Tuning a minibinder against a phage tail assembly chaperone

The starting design was a 65-residue minibinder that lay against a mostly helical surface of its target, a phage tail assembly chaperone from Ligilactobacillus acidipiscis. The binder's first helix supplied most of the contact, with the following loop and a second helix covering the rest.

The target sequence: MKIKVEQFKKTPFEVKASNKNVTAAYELQLNFAKVSQKMEQEDIDPMDIMQLNLDTTNHVIQFVCDILKLNDKQKDILEDMETQETTELATRISMRLMGMSEAEIASANEDKNGEEESPKK

The starting binder sequence: SEELRSLRARANYIVFRDLPSAFFNGVFTEEGRRRYRRIVRRARRMLRAIREARSAEELRRLLRQ

Predicted starting complex, target first:
């Protein structure tokens, strides 16, 4: 499949929906589910929150690096991106690996963000 | 149906887009953690309803909330 990430290059990345890549996508999703379970603790230690943040950020970065096979320049670009940007990218890549099309992803984003009038949360 | 499958995929994407964003944007404050927990509970209810929905109308209703 082809995944376009203009921050890294103008041409699309060629990504195989291999068992390895699909497994990595599921592992990323499961990590966020595990994080949500830990964060349900009312008395969670602030140091544990910091560690969860660090581990999750590193997992997201490593996932993108591994799937797109980034070179050193592209890894530097990724590490300079804001966390929201890297998280949105990782989510898009993981959902593409799980079988969503770019058209489906774009449609879902337009329903929520394309209106820009009010966040509904 | 194909509409039902497409709506499930869309709802699933929105949940997995919003859940990480909520985590990174505020969990270092007590208010931020309460907000995150509400988002998590809502996401879990939505994922359950998406799996159990039997019509596209049910999913369209859920997605508009």
């Amino acid at each position: 499949m082809k995944i376009k990430v203009e921050q890294f290059k103008k041409t699309p990345f060629e990504v195989k929906a291999s068992n390895k890549n699909v497994t990595a996508a599921y592992e990323l999703q499961l990590n966020f589910a595990k994080v949500s379970q830990k964060m349900e603790q009312e008395d969670i230690d602030p140091m544990d929150i910091m560690q969860l943040n660090l581990d999750t950020t590193n997992h997201v970065i490593q996932f993108v690096c591994d799937i797109l096979k980034l070179n050193d320049k592209q890894k530097d670009i990724l590490e300079d991106m804001e966390t929201q940007e890297t998280t949105e990218l990782a989510t898009r890549i993981s959902m593409r690996l799980m079988g969503m099309s770019e058209a489906e992803i774009a449609s879902a984003n337009e329903d929520k963000n394309g209106e820009e009038e009010s966040p509904k949360k | 149906s194909e509409e039902l499958r497409s709506l499930r995929a869309r709802a699933n994407y929105i949940v997995f887009r919003d859940l990480p964003s909520a985590f990174f944007n505020g969990v270092f404050t007590e208010e931020g953690r309460r907000r995150y927990r509400r988002i998590v509970r809502r996401a879990r209810r939505m994922l359950r309803a998406i799996r159990e929905a039997r019509s596209a109308e049910e999913l369209r209703r859920l997605l508009r909330q």

Every structure and outcome here was computed by a predictive model, and none was measured in a lab. Each mutant was compared with the parent sequence, meaning the best design up to that point.

The first mutant put tryptophan in place of Asp18, a residue on the binder's first helix with no steady hold on the target. It came out behind in the prediction, and the model could not settle on how it bound. With no contact to lose at this position, the cause was unclear.

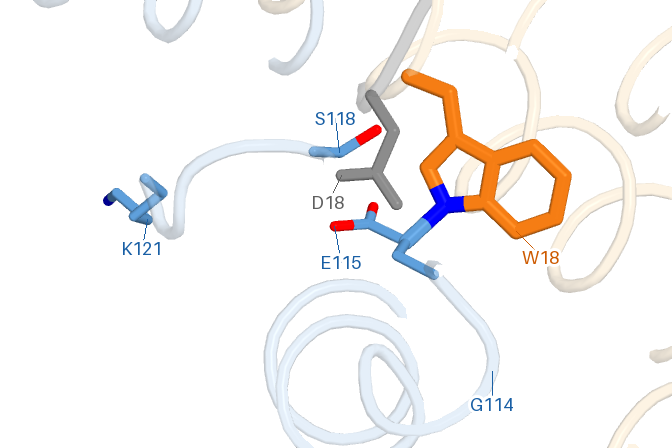
Tryptophan (orange) in place of the binder's Asp18 (gray), with target residues Gly114, Glu115, Ser118 and Lys121 in blue. Dashes in these pictures mark polar contacts in a single prediction; only those that persist from model to model count as bonds in the text.

Next came lysine in place of Arg17, which had hydrogen-bonded to the target's Asn109 and rested against its Lys112. This mutant ranked worse and had no reliable placement. Since lysine kept the positive charge, arginine's longer reach or its broad hydrogen-bonding tip was probably what mattered.

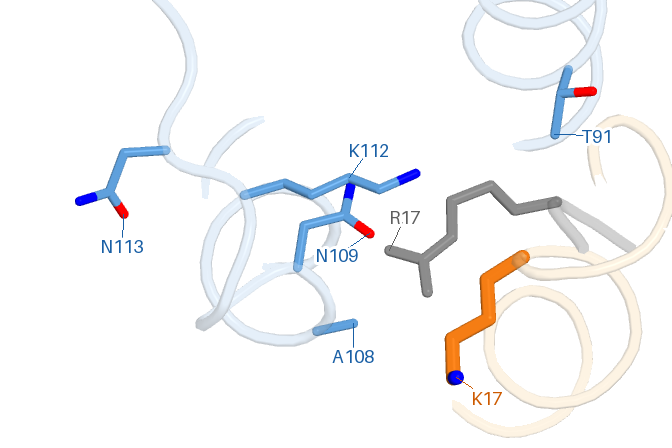
Lysine in place of the binder's Arg17, with target residues including Ala108, Asn109 and Lys112.

On the second helix, alanine went in place of Arg44, which had formed a salt bridge with the target's Glu40 and a hydrogen bond with its Ser36. The mutant fell far behind in the prediction, and its position on the target became uncertain. A methyl group can make neither interaction, so the helix may have lost a polar anchor.

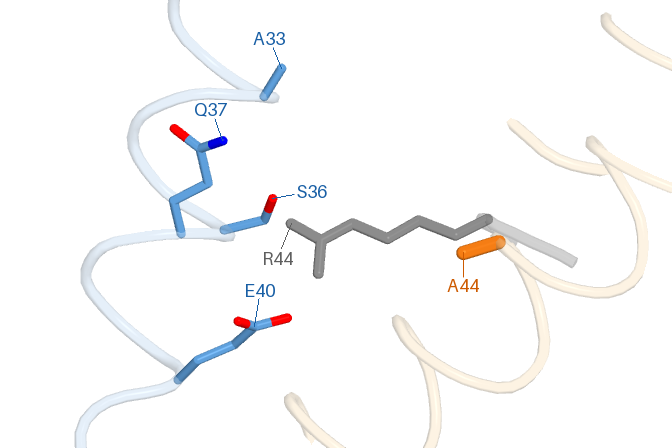
Alanine in place of the binder's Arg44, laid onto the parent's pose, with target residues Ala33, Ser36, Gln37 and Glu40.

In the binder's loop, arginine was tried in place of Phe28, whose ring had lain against the target's Ile49, Met50 and Asn53. It ranked worse. No convincing complex emerged, plausibly because a charged group was a poor cover for this largely hydrophobic patch.

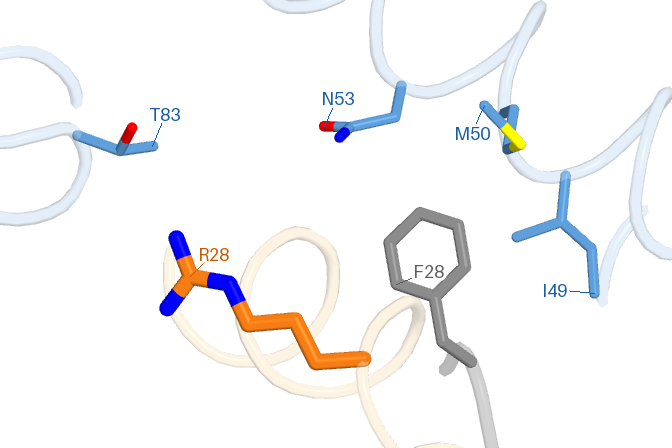
Arginine in place of the binder's Phe28, with target residues Ile49, Met50, Asn53 and Thr83.

Another mutant carried alanine in place of Arg33, a second-helix residue that had leaned on the target's Met39 and Ile49. The prediction put it behind the parent sequence and left its binding mode unresolved. Arginine has a stretch of hydrocarbon below its charged tip, and alanine was likely too short to offer the same packing surface.

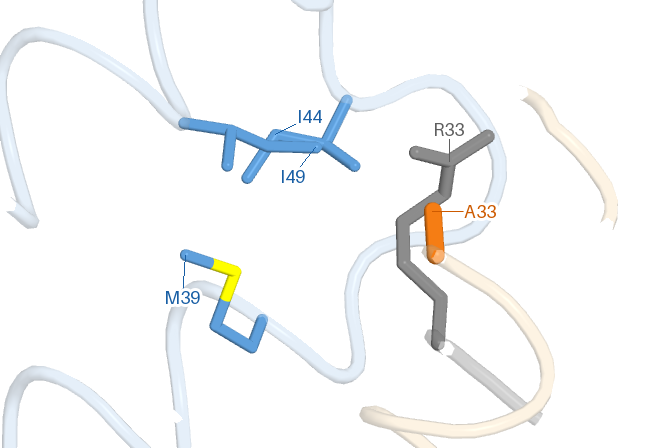
Alanine in place of the binder's Arg33, with target residues Met39, Ile44 and Ile49.

Alanine was also tested in place of Phe23, which had nestled among the target's Val35, Met39, Leu52, Asn53 and Thr56. This design ranked worse, and the model could not place it with confidence. Removing the ring presumably left a mostly hydrophobic hollow unfilled.

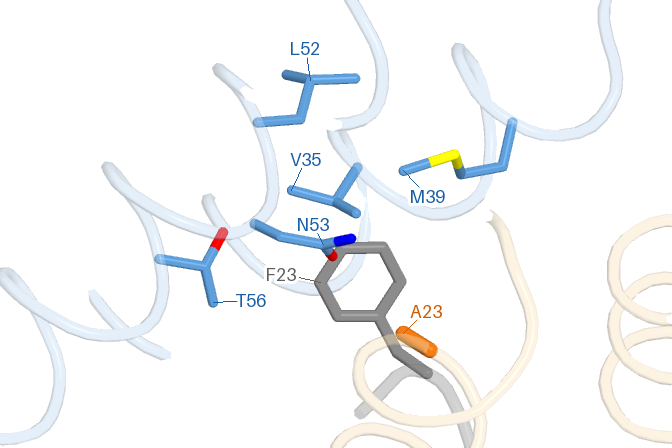
Alanine in place of the binder's Phe23, with target residues Val35, Met39, Leu52, Asn53 and Thr56.

Then came lysine in place of Arg10. The arginine had reached the target's Ser107 through a hydrogen bond, Ala108 through packing and Asp111 through a salt bridge. The mutant came out about level, and the parent sequence was retained. Lysine kept the contacts with Ser107 and Ala108 but dropped the salt bridge, which suggested that this charge pair contributed little.

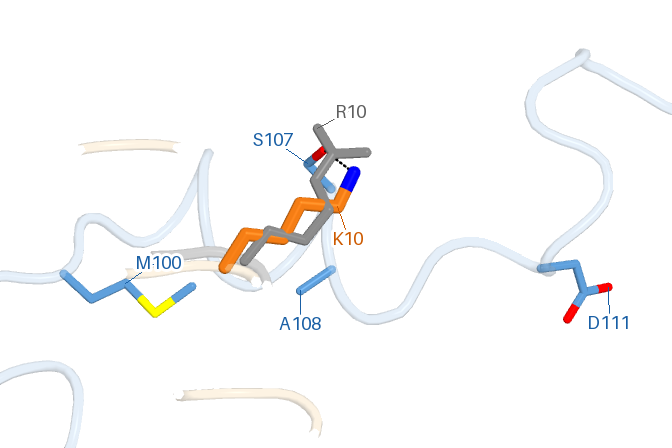
Lysine in place of the binder's Arg10, with target residues Met100, Ser107, Ala108 and Asp111.

Further along the first helix, leucine went in place of Ser21, which had only grazed the target's Thr87. The mutant ranked far better and became the parent sequence. Leucine lay against the target's Gln84, Thr87 and Glu88. Elsewhere, the binder's Arg10 and Ile14 gained packing against the target's Glu104 and Ala108, respectively, while the binder's Tyr13 lost its hydrogen bond to the target's Asn109. The likely gain was newly buried surface: even polar side chains have nonpolar carbons, and leucine could reach those where serine fell short.

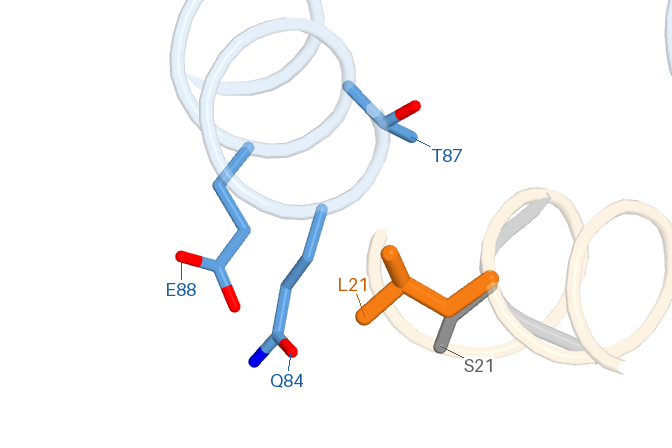
Leucine in place of the binder's Ser21, with target residues Gln84, Thr87 and Glu88.

The next mutation was methionine in place of Ala9, which had touched the target's Met100. It came out ahead in the prediction and was carried forward alongside Leu21. The longer side chain spread across the target's Met98, Gly99 and Met100, where a helix gave way to a loop. The binder's Asn12 also gained a hydrogen bond to the target's Gln29, and its Tyr13 recovered the lost one, while its Arg10 and Ile14 gave up some packing. A flexible, nonpolar chain probably suited this methionine-rich patch by molding to it.

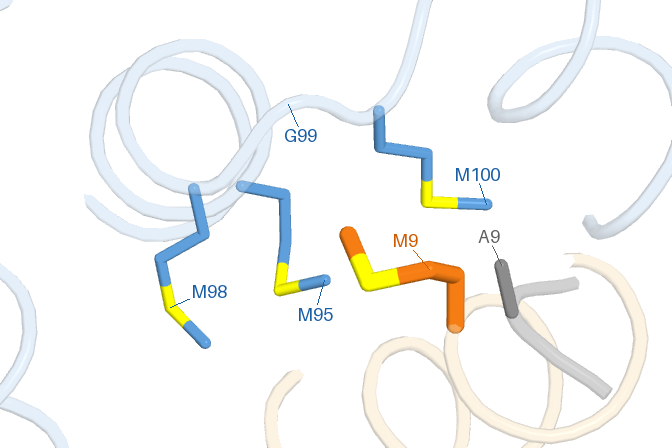
Methionine in place of the binder's Ala9, with target residues Met95, Met98, Gly99 and Met100.

Back in the loop, serine was put in place of Val27, which had rested on the target's Met39. This mutant ranked better, so Ser27 joined Met9 and Leu21 in the parent sequence. Serine traded the hydrophobic contact for a hydrogen bond to the target's Asn53, amid some reshuffling of packing elsewhere. The trade may have paid because Asn53, surrounded by binder phenylalanines, gained a polar partner, while other binder residues still covered Met39.

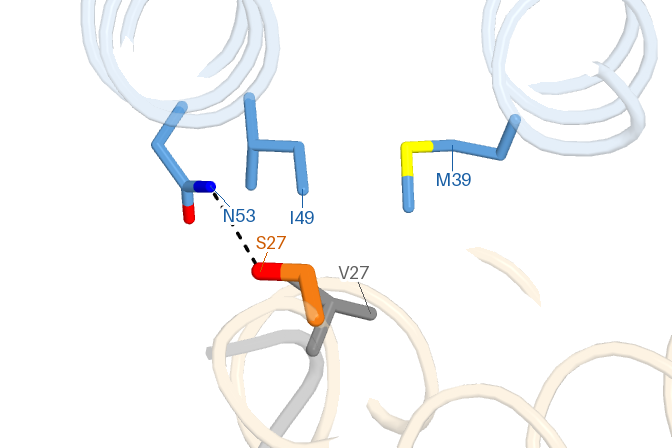
Serine in place of the binder's Val27, with target residues Met39, Ile49 and Asn53.

Histidine was then tried in place of Pro20, which had sat against the target's Phe32 and Thr87. The result ranked far worse, with no dependable bound arrangement. The larger, more polar ring may not have fitted. Proline also tends to bend a helix, and that shape may have helped position its neighbors.

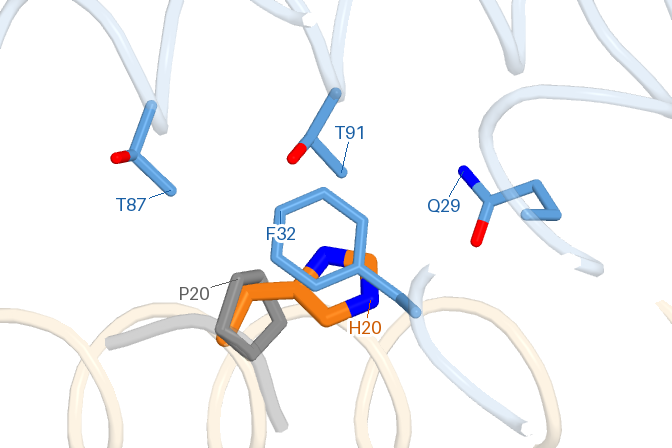
Histidine in place of the binder's Pro20, with target residues Gln29, Phe32, Thr87 and Thr91.

The following mutant had leucine in place of Val40, a second-helix residue in contact with the target's Ser36. It landed far behind in the prediction. Leucine kept that contact and also reached the target's Glu40, but the binder's Tyr36 lost a hydrogen bond to the backbone of the target's Ser36, and the binder's Pro20 came off the target's Thr87. Extra bulk may have nudged the binder out of its seat, though contacts were gained elsewhere too, and the changes did not clearly explain so large a drop.

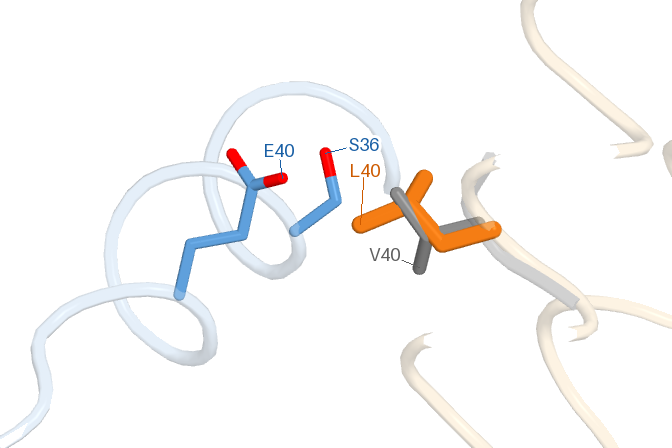
Leucine in place of the binder's Val40, with target residues Ser36 and Glu40.

Leucine was also tried in place of Asn12, which had hydrogen-bonded to the target's Gln29 and packed against its Met95. It ranked worse than the parent sequence. Leucine could not form the hydrogen bond and only brushed Met95, while the binder's Phe16 shifted from the target's Phe32 toward its Met95 and Met98. Despite the methionines nearby, this position seemed to need a polar partner for Gln29.

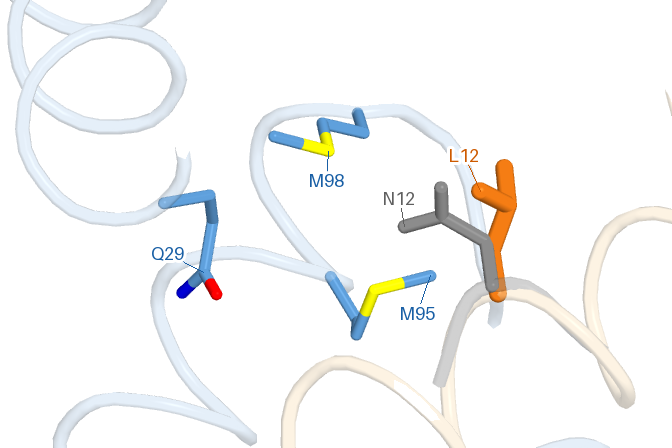
Leucine in place of the binder's Asn12, with target residues Gln29, Met95 and Met98.

Next, lysine went in place of Met9, which by then lay across the target's Met95, Met98, Gly99 and Met100. The prediction put this mutant far behind. Lysine left the patch for a salt bridge with the target's Glu104. The binder's Arg5 and Ser6 lost their own bonds to that glutamate, and its Asn12 lost the hydrogen bond to the target's Gln29. The new charge pair apparently displaced existing interactions while leaving hydrophobic surface uncovered.

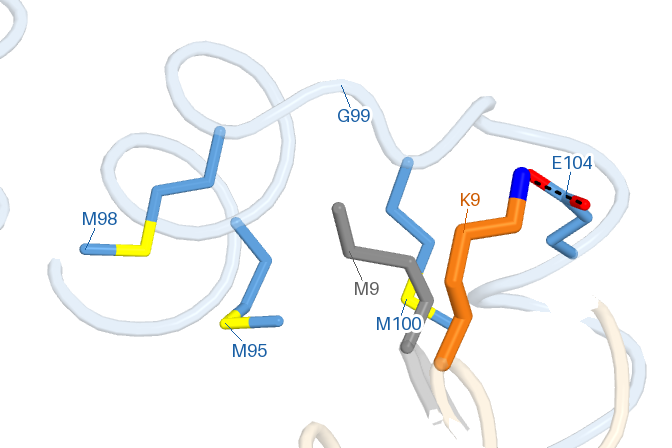
Lysine in place of the binder's Met9, with target residues Met95, Met98, Gly99, Met100 and Glu104.

Another mutant put tyrosine in place of Phe23, whose ring in the parent sequence touched the target's Val35, Met39, Leu52 and Asn53. It ranked far worse, and the model found no clear way to seat it. The added hydroxyl probably lacked room or a hydrogen-bonding partner. Together with the earlier alanine mutant, this pointed to a pocket that favored a large nonpolar group of closely matched size.

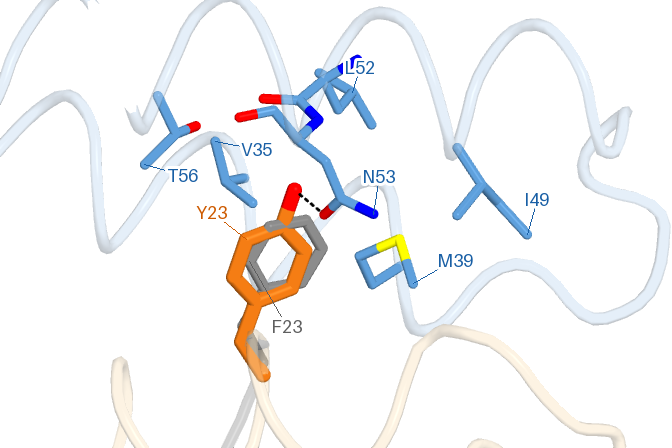
Tyrosine in place of the binder's Phe23, with target residues including Val35, Met39, Leu52 and Asn53.

The reverse exchange put phenylalanine in place of Tyr13, which had packed against the target's Thr91, Met95, Met100, Ile105, Ala108 and Asn109 and hydrogen-bonded to that asparagine. The mutant came out behind in the prediction. Its ring kept all the packing, leaving the missing hydroxyl and its hydrogen bond as the likely cause.

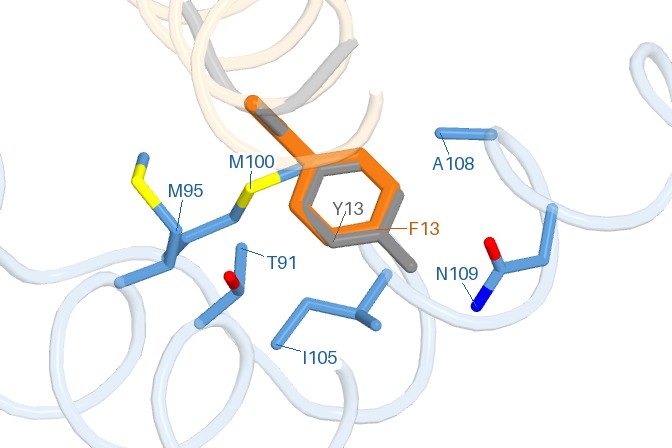
Phenylalanine in place of the binder's Tyr13, with target residues Thr91, Met95, Met100, Ile105, Ala108 and Asn109.

The best design overall carried methionine in place of Ala9, leucine in place of Ser21 and serine in place of Val27. It ranked far better than the starting design, and its interface was predicted with confidence.

The final binder sequence: SEELRSLRMRANYIVFRDLPLAFFNGSFTEEGRRRYRRIVRRARRMLRAIREARSAEELRRLLRQ

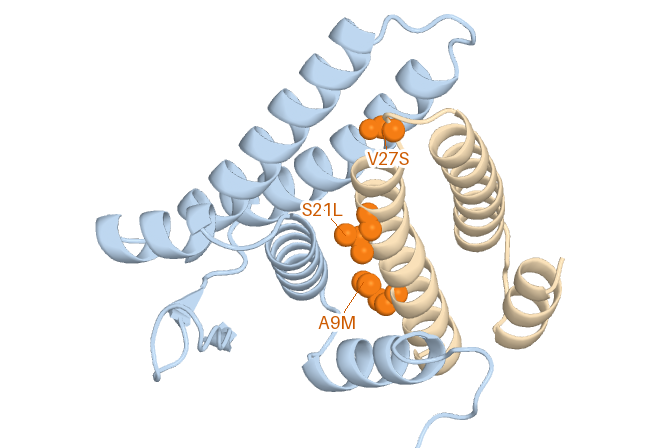
The whole final complex, with the target in pale blue, the binder in pale orange and the binder's Met9, Leu21 and Ser27 as orange spheres.

For this target, the predictions favored a broad, closely fitted nonpolar face along the binder's first helix and loop. That meant methionine at position 9 on the target's methionine-rich patch, proline at 20 against the target's Phe32 and Thr87, leucine at 21 across its Gln84, Thr87 and Glu88, and phenylalanines at 23 and 28 near its Met39 and Ile49, respectively. The binder's Phe16, Phe24 and Tyr36 also lay in the interface but were never mutated, so their importance remained untested.

The predictions also favored particular polar pairings. The binder's Asn12 met the target's Gln29, its Tyr13 and Arg17 met the target's Asn109, its Ser27 met the target's Asn53, and its Arg44 met the target's Glu40. Binder position 10 accepted lysine about as well as arginine, whereas position 17 did not.

The changes to avoid, as modelled, were putting a positive charge on the hydrophobic patches facing binder positions 9 and 28, trimming positions 23, 33 or 44 to alanine, removing the hydrogen-bonding groups at 12 and 13, and adding bulk at 18, 20, 23 or 40. Larger side chains came out ahead only where they were nonpolar and replaced a small alanine or serine with more target surface within reach.